# Variants of an antibody Fv against a Serratia ArsR family regulator

The target was an ArsR family transcriptional regulator from Serratia.

Target sequence: MNENEIFKALADPTRRAIFEKLAIGSMNASALREGMQISQSAMSQHLAVLRHAGLVCEERQGRFVNYEVDPQGLALLARWLDKYRAFWPAQIDKLNILLKDMDQ

Starting Fv, numbered sequentially along each chain (H: heavy, L: light; target residues carry no prefix): VH: QVQLQQSGPRLVRPSQTLSLTCAISGDSVSSSDAFWSWIRQSPSRGLEWLGRTVYLGQWKNDYAVSVKSRITVNPDTSRNQFTLQLNSVTPEDTALYYCARTGVDEDEGKIIPFAYWGQGTLVTVSS VL: QSALTQPASVSGSPGQSITISCTGTSSDVGYIDSVNWYQQHPDKAPKVLLYEVSFRPSGVSSRFSGSKSGNTASLTISGLQAEDQADYHCSSRASGGTYVFGGGTKLTVL

Computed backbone of the complex, before any changes:
């Protein structure tokens, strides 16, 4: 996978929400669906997209499957950000301030 | 240029801990796009991936199932190196041990697994 | 036993094309496009030839090509040369985020 595949996978707000839940800790597909209004088949399709992008991987425990963040996709994202963060420190500061104002 | 220089003992007795070091030059062990692996090679099993470490705000380790109960991979940022510890060795752990690092294909924006290799350390486990 | 199956040896004459297979399961070779190929000359560390099935790093000859169908990947070497005599290894990511290797193939150039 490359950064284009990662950005395509994370362009979907549902897939971003799934990834963010997994960044807190591993969980199965039923736990991931809690608080989301999606079917079991839709969740399975989202997880497949994230897996192919190298953003999540599976850990099997008998007949149960837990999902966790795959560091390989995160490493590619981190590398992309590292290439450009030195050029945009002022814009990152403006975004952080804006995000704080939105939370109030 | 990334270079990996290995060191460690060549002979280890059964039931002891095998410890190897991979010293890194031309890069940092905490580079965000670098995975640091240990791979071994024997005539009977060929190449066998043992485990890896990566820094993404925290250190994350992944290990092969076959050695998961006995292996630790430790990064050392102060010495810019990473180590292999394999506990409770037997003669079946006799192998040529390599450390390795990912690379990046700049044209494709893709990770190249095991692009850089150390020189190899032959470790014999015998009584 | 290695997780991935390769022929123990293959041979060919200079100028010919040869193919080396790498067979796994739906949990590794068939899971995602993550098959890699390495060349290893005697007393040397492996060198990457191909990654993600068919991508060549800079400096690798276009005589090396790769493909995959189902649970089997293939390395093809065209225009065989004497210096291609070496061991060839395949690897793949497996489910659970680990890596597995094939048993290796010794290529003899006749």
């Amino acid at each position: 996978m490359n950064e284009n595949e990662i950005f395509k996978a994370l362009a979907d707000p549902t897939r971003r929400a799934i990834f963010e839940k997994l960044a807190i800790g591993s969980m199965n597909a039923s736990a991931l669906r809690e608080g989301m209004q999606i079917s079991q088949s839709a969740m399975s399709q989202h997880l497949a997209v994230l897996r192919h992008a190298g953003l999540v991987c599976e850990e099997r425990q008998g007949r149960f499957v837990n999902y966790e963040v795959d560091p390989q996709g995160l490493a590619l994202l981190a590398r992309w950000l590292d290439k450009y963060r030195a050029f945009w420190p002022a814009q990152i500061d403006k975004l952080n301030i804006l995000l704080k104002d939105m939370d109030q | 240029q990334v270079q990996l220089q290995q060191s460690g003992p060549r002979l280890v007795r059964p039931s002891q801990t095998l410890s190897l070091t991979c010293a890194i030059s031309g890069d940092s062990v905490s580079s965000s796009d670098a995975f640091w692996s240990w791979i071994r090679q024997s005539p009977s099993r060929g190449l066998e991936w043992l485990g890896r470490t990566v820094y993404l705000g925290q250190w994350k380790n992944d290990y092969a199932v076959s050695v998961k109960s006995r292996i630790t991979v430790n990064p050392d940022t102060s010495r810019n190196q990473f180590t292999l510890q394999l506990n409770s060795v037997t003669p079946e752990d006799t192998a040529l041990y390599y450390c390795a690092r990912t690379g990046v294909d700049e044209d494709e924006g893709k990770i190249i697994p095991f692009a850089y290799w150390g020189q190899g350390t032959l470790v014999t486990v015998s009584s | 036993q290695s997780a991935l199956t390769q022929p123990a040896s293959v041979s060919g004459s200079p100028g010919q094309s040869i193919t080396i297979s790498c067979t796994g399961t739906s949990s590794d070779v068939g899971y995602i496009d993550s098959v890699n190929w390495y060349q290893q000359h005697p007393d040397k560390a492996p060198k990457v030839l191909l990654y993600e099935v068919s991508f060549r790093p800079s400096g690798v000859s276009s005589r090396f090509s790769g493909s995959k169908s189902g649970n089997t990947a293939s390395l093809t070497i065209s225009g065989l040369q004497a210096e291609d005599q070496a061991d060839y290894h395949c690897s793949s990511r497996a489910s659970g985020g680990t890596y597995v290797f094939g048993g290796g193939t010794k290529l003899t150039v006749l």

All structures and effects described here were predicted computationally, and none was verified by measurement.

## 1. Variant H:p.Lys110Arg/L:p.Ile32Glu

Given H:p.Lys110Arg/L:p.Ile32Glu, predicted binding to the target rose above that of the starting design. In CDR-H3, H:Lys110 had rested against target Asn2, whereas H:Arg110 reached both Met1 and Asn2, and neighbouring H:Gly109 gained a backbone-to-backbone hydrogen bond with Glu3. In CDR-L1, L:Ile32 had lain against His52, whereas L:Glu32 hydrogen-bonded to it and formed a salt bridge with Arg51.

An acid plausibly suited this basic patch, but the changes were made together and neither could be credited alone. Both were carried forward in the new incumbent.

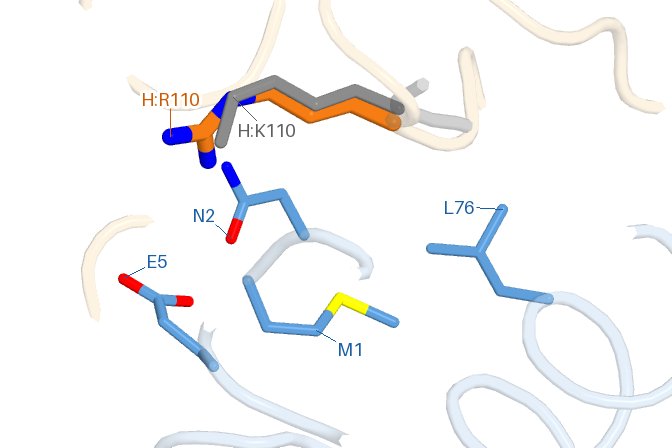
H:p.Lys110Arg, with the old side chain in gray, the new one in orange, and target Met1, Asn2, Glu5 and Leu76 in blue. In every panel, a dashed line is a polar contact in that particular model; the text follows the consensus of the predictions, so the two can differ.

## 2. Variant L:p.Glu32Leu

Predicted affinity following L:p.Glu32Leu turned out essentially unchanged. Leucine exchanged the salt bridge to Arg51 and the hydrogen bond to His52 for simple packing against His52, while H:Arg52 gained a hydrogen bond to Gln72. The polar contacts of L:Glu32 therefore appeared replaceable. The incumbent was retained.

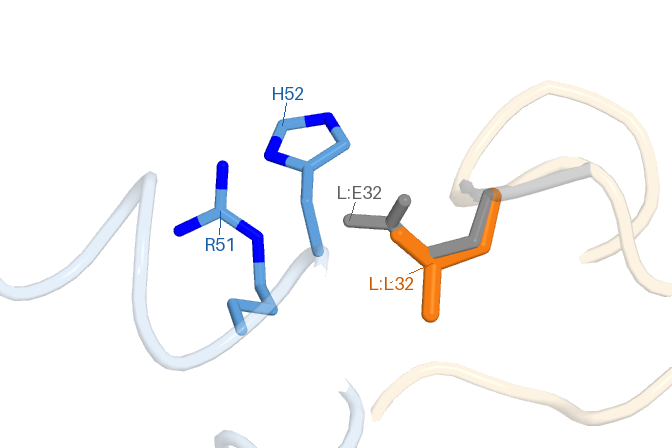
L:p.Glu32Leu beside target Arg51 and His52.

## 3. Variant L:p.Gly97Arg

The modelled effect of L:p.Gly97Arg on binding was favorable. The glycine, in CDR-L3, had made no lasting contact with the target. Arginine lay against Cys57, Glu68 and Pro71 and formed a salt bridge with Glu68, although H:Lys60 lost its contact with Pro71. A long, positively charged side chain probably helped by reaching surface that glycine could not. This variant became the incumbent.

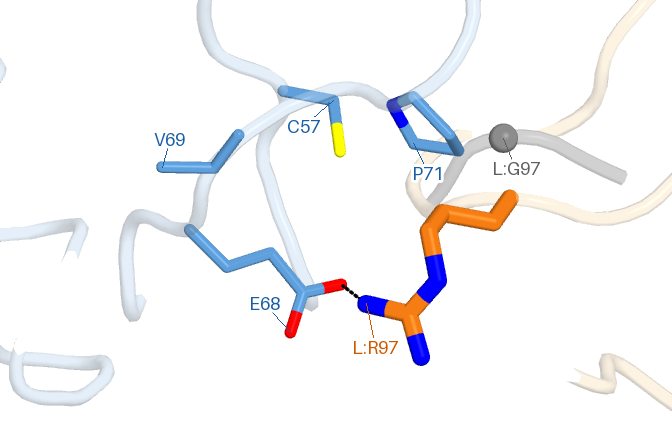
L:p.Gly97Arg with target Cys57, Glu68, Val69 and Pro71.

## 4. Variant H:p.Ser32Ile

Upon H:p.Ser32Ile, the complex was predicted to form about as readily as before. In CDR-H1, the serine's hydrogen bond to Asp82 gave way to nonpolar contact between isoleucine and Ala78, one helical turn away, and H:Leu56 lost contact with Leu74. The gain and the losses may have roughly cancelled, and the change was not kept.

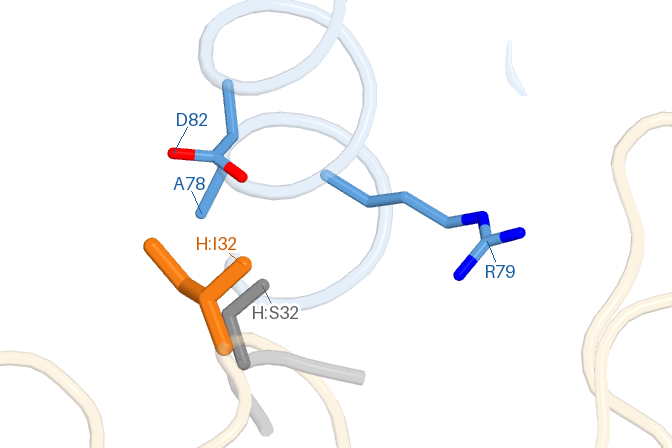
H:p.Ser32Ile near target Ala78, Arg79 and Asp82.

## 5. Variant H:p.Val54Tyr

With H:p.Val54Tyr, computed binding to the target rose. Valine at this CDR-H2 position had only grazed Pro71, whereas tyrosine settled against it. Elsewhere, H:Arg52 gained a hydrogen bond to Gln72, L:Arg93 lost its hydrogen bond and packing with that residue, and L:Arg97 lost contact with Cys57.

Aromatic rings pair well with the proline ring, so fuller coverage of Pro71 was a likely source of the improvement, though the rearrangement around Gln72 may have contributed. The variant replaced the incumbent.

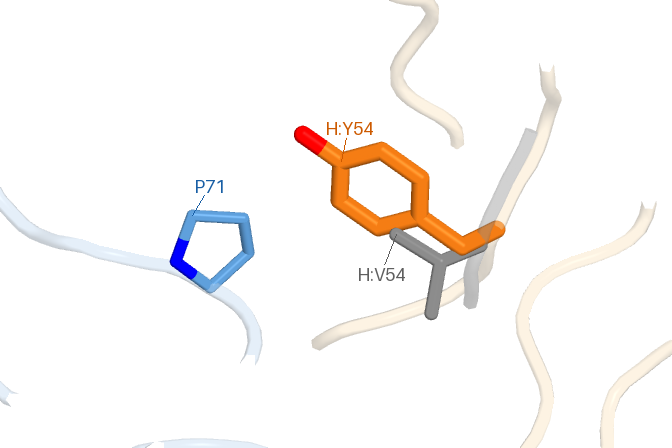
H:p.Val54Tyr next to target Pro71.

## 6. Variant L:p.Gly96Asn

Affinity following L:p.Gly96Asn was predicted to be lower. In CDR-L3, L:Gly96 had formed a backbone-to-backbone hydrogen bond with Glu58, a residue that asparagine scarcely reached. The hydrogen bond from L:Tyr31 to the Glu58 backbone also disappeared. Renewed packing of L:Arg93 with Gln72 and of L:Arg97 with Cys57 evidently did not compensate. Glycine, having no side chain, may have allowed the loop its close approach to the target strand. The incumbent stood.

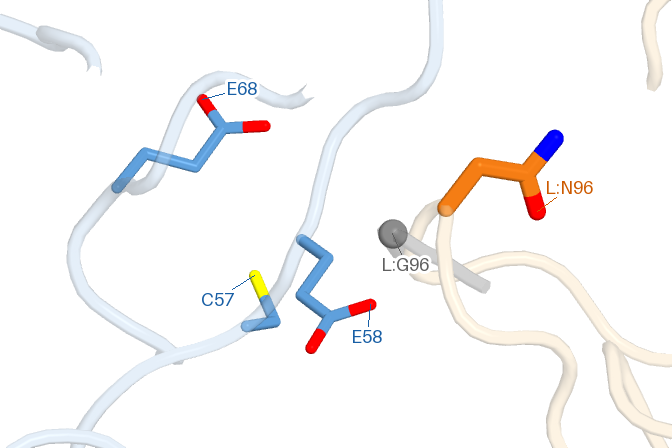
L:p.Gly96Asn with target Cys57, Glu58 and Glu68.

## 7. Variant L:p.Gly96Ile

The predicted effect of L:p.Gly96Ile on binding was detrimental. Isoleucine touched Cys57, Glu68, Asp70 and Pro71, but the backbone hydrogen bond to Glu58 was again absent. A polar and a nonpolar replacement had thus both fared worse, suggesting that the main-chain pairing permitted by glycine was worth more than added side-chain contact. L:Gly96 was retained.

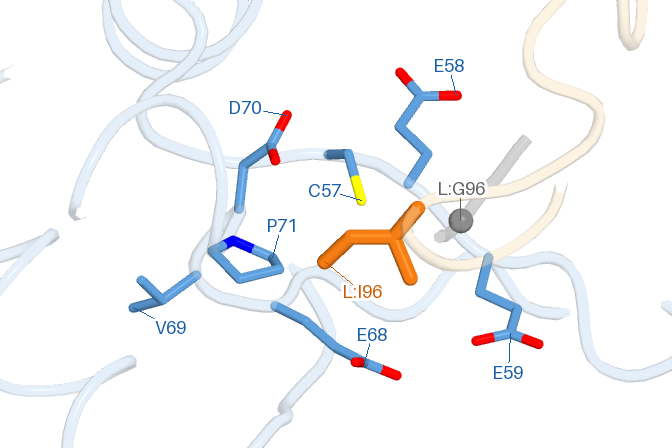
L:p.Gly96Ile among target Cys57, Glu58, Glu68, Asp70 and Pro71.

## 8. Variant H:p.Arg110Ser

Upon H:p.Arg110Ser, the modelled complex formed about as readily as that of the incumbent. Arginine had lain along Met1 and Asn2, while serine instead hydrogen-bonded to the Met1 backbone. The target's N-terminus seemed to require neither length nor positive charge at this position. The incumbent kept its arginine.

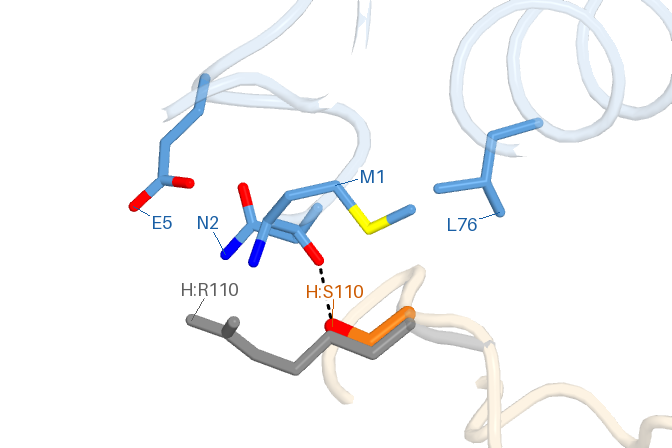
H:p.Arg110Ser with target Met1, Asn2, Glu5 and Leu76.

## 9. Variant H:p.Ser32Thr

Given H:p.Ser32Thr, predicted binding stayed level. Threonine, which shares serine's hydroxyl group, preserved the hydrogen bond to Asp82, and its extra methyl group found no new contact. The change was not carried forward.

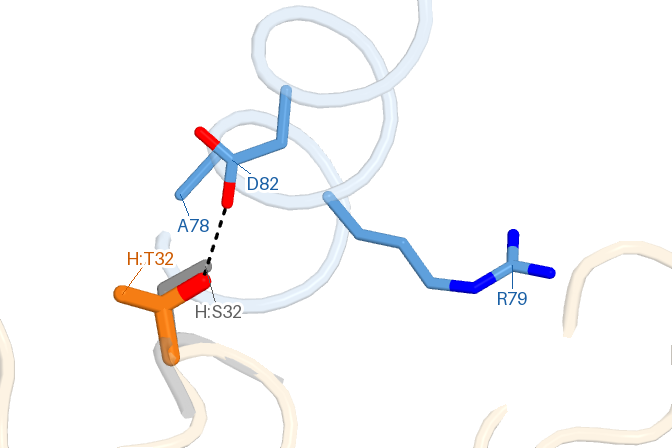
H:p.Ser32Thr beside target Ala78, Arg79 and Asp82.

## 10. Variant H:p.Glu108Asp/L:p.Tyr31Phe

Computed affinity following H:p.Glu108Asp/L:p.Tyr31Phe turned out lower. In CDR-H3, H:Asp108 only brushed Asn2, as the glutamate had. In CDR-L1, L:Phe31 stayed against Arg51 but lost the tyrosine's packing with Glu58 and, lacking a hydroxyl, its hydrogen bond to that residue's backbone. The salt bridge from H:Glu106 to Arg79 and the backbone bond from H:Gly109 to Glu3 were also lost, while L:Arg97 regained contact with Cys57.

The missing hydroxyl, a shift in CDR-H3 around the shorter acid, or both could have been responsible. Neither change was tested alone, and neither was kept.

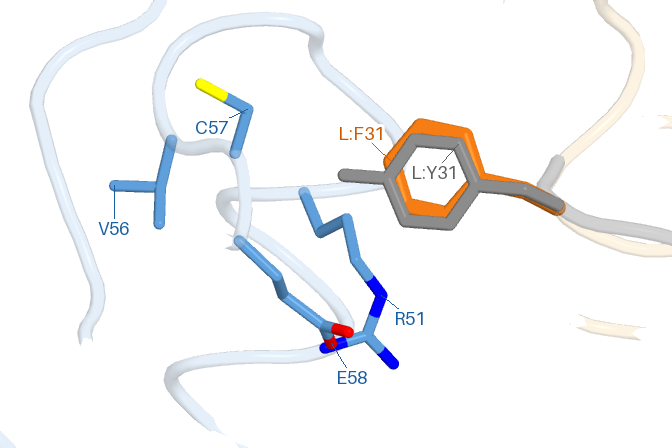
L:p.Tyr31Phe with target Arg51, Val56, Cys57 and Glu58.

## 11. Variant L:p.Arg93Val

The effect of L:p.Arg93Val on predicted binding was unfavorable. This CDR-L3 arginine had formed a salt bridge with Asp70, whereas valine made no persistent target contact, and H:Arg52 lost its hydrogen bond to Gln72. L:Glu32 gained packing with His52 and L:Arg97 a hydrogen bond to the Val69 backbone, but these apparently did not offset the losses. The incumbent was unchanged.

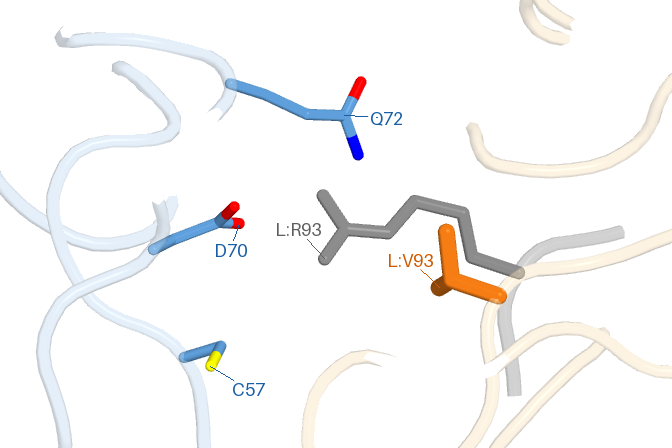
L:p.Arg93Val near target Cys57, Asp70 and Gln72.

## 12. Variant L:p.Arg93Leu

Upon L:p.Arg93Leu, the complex was expected to form less readily. Leucine made only marginal contact with Gln72 and could not pair with Asp70. As with valine, L:Arg97 gained a bond to the Val69 backbone and H:Arg52 lost its bond to Gln72. The shared result suggested that the site needed arginine's charge and reach, which extra hydrophobic bulk could not supply. L:Arg93 was retained.

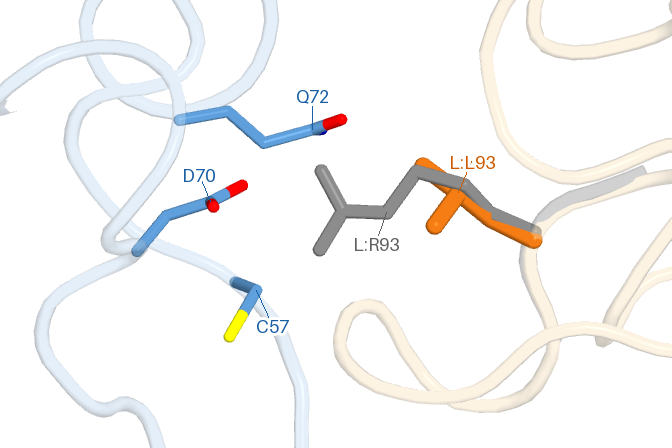
L:p.Arg93Leu near target Cys57, Asp70 and Gln72.

## 13. Variant H:p.Phe35Tyr

With H:p.Phe35Tyr, modelled binding dropped. In CDR-H1, H:Phe35 had nestled against Pro71, Gln72 and Ala75. Tyrosine kept the contacts with Pro71 and Ala75 and added a hydrogen bond to the Pro71 backbone, but no longer lay against Gln72. Both H:Arg52 and L:Tyr99 lost their hydrogen bonds to Gln72, and H:Leu56 lost contact with Ala75, although L:Arg93 gained a bond to Gln72 and L:Glu32 packed against His52.

Accommodating the hydroxyl probably disturbed a closely fitted site at a cost greater than the new bond repaid. The incumbent stood.

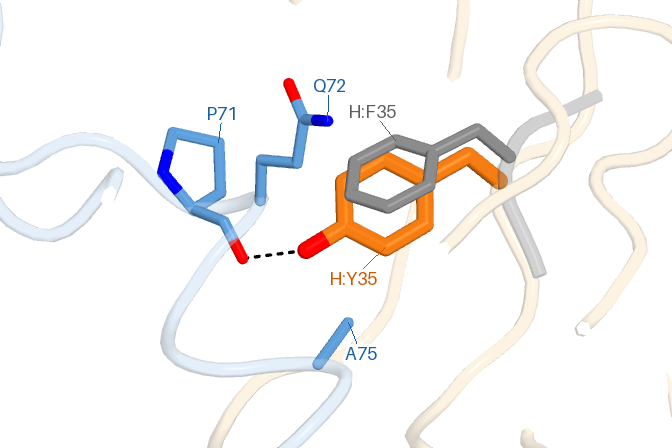
H:p.Phe35Tyr with target Pro71, Gln72 and Ala75.

## 14. Variant H:p.Asp33Ala

Predicted affinity following H:p.Asp33Ala turned out about the same. Alanine at this CDR-H1 position gave up the salt bridge to Arg79 but still touched that residue, and also met Ala75. H:Ser32 gained contact with Ala78, and L:Arg97 with Cys57 and Glu68. The bridge may have been dispensable because H:Glu106 also paired with Arg79, or because the added packing compensated. The change was not adopted.

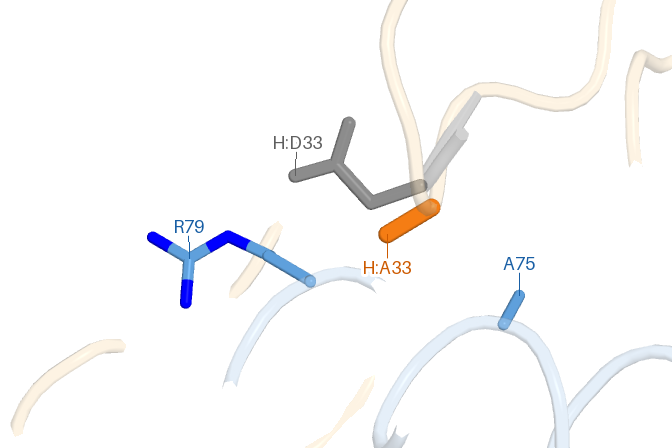
H:p.Asp33Ala beside target Ala75 and Arg79.

## Final design and preferences of the target

The best design overall was variant 5, which carried H:p.Val54Tyr/H:p.Lys110Arg/L:p.Ile32Glu/L:p.Gly97Arg. It was predicted to bind far better than the starting Fv, and its interface was modelled with confidence.

Final sequence: VH: QVQLQQSGPRLVRPSQTLSLTCAISGDSVSSSDAFWSWIRQSPSRGLEWLGRTYYLGQWKNDYAVSVKSRITVNPDTSRNQFTLQLNSVTPEDTALYYCARTGVDEDEGRIIPFAYWGQGTLVTVSS VL: QSALTQPASVSGSPGQSITISCTGTSSDVGYEDSVNWYQQHPDKAPKVLLYEVSFRPSGVSSRFSGSKSGNTASLTISGLQAEDQADYHCSSRASGRTYVFGGGTKLTVL

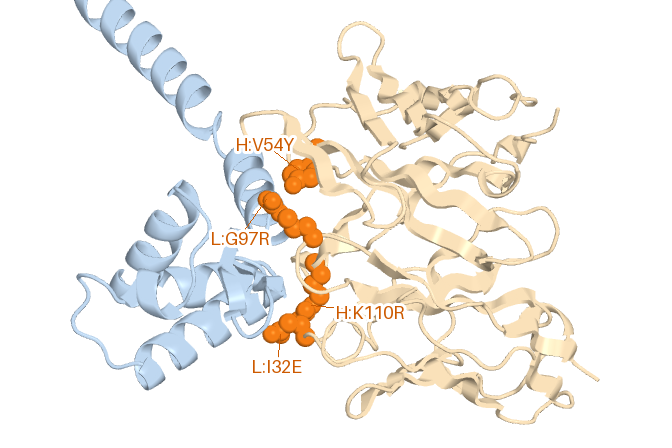
The whole final complex, with the target in pale blue, the binder in pale orange and the side chains that differ from the start as orange spheres.

The predictions favored a binder fitted closely around target Asp70, Pro71, Gln72 and Ala75. Aromatic rings at H:Phe35 and H:Tyr54 covered Pro71, supported by H:Leu56, while H:Arg52 and L:Tyr99 hydrogen-bonded to Gln72 and the long, basic L:Arg93 paired with Asp70. L:Arg97 was preferred to glycine, although only its contact with Pro71 persisted in the final model. Along the target strand, the predictions favored L:Gly96 for backbone pairing with Glu58, and possibly the hydroxyl of L:Tyr31.

H:Ser32, H:Asp33, H:Arg110 and L:Glu32 tolerated the replacements tried against them, even when a salt bridge or hydrogen bond was lost. The changes to avoid, by these predictions, were adding a side chain at L:Gly96, making L:Arg93 aliphatic, adding a hydroxyl to H:Phe35, and combining H:p.Glu108Asp with L:p.Tyr31Phe. Each created new contacts somewhere, yet lowered predicted binding while disrupting interactions with Glu58, Asp70 or Gln72.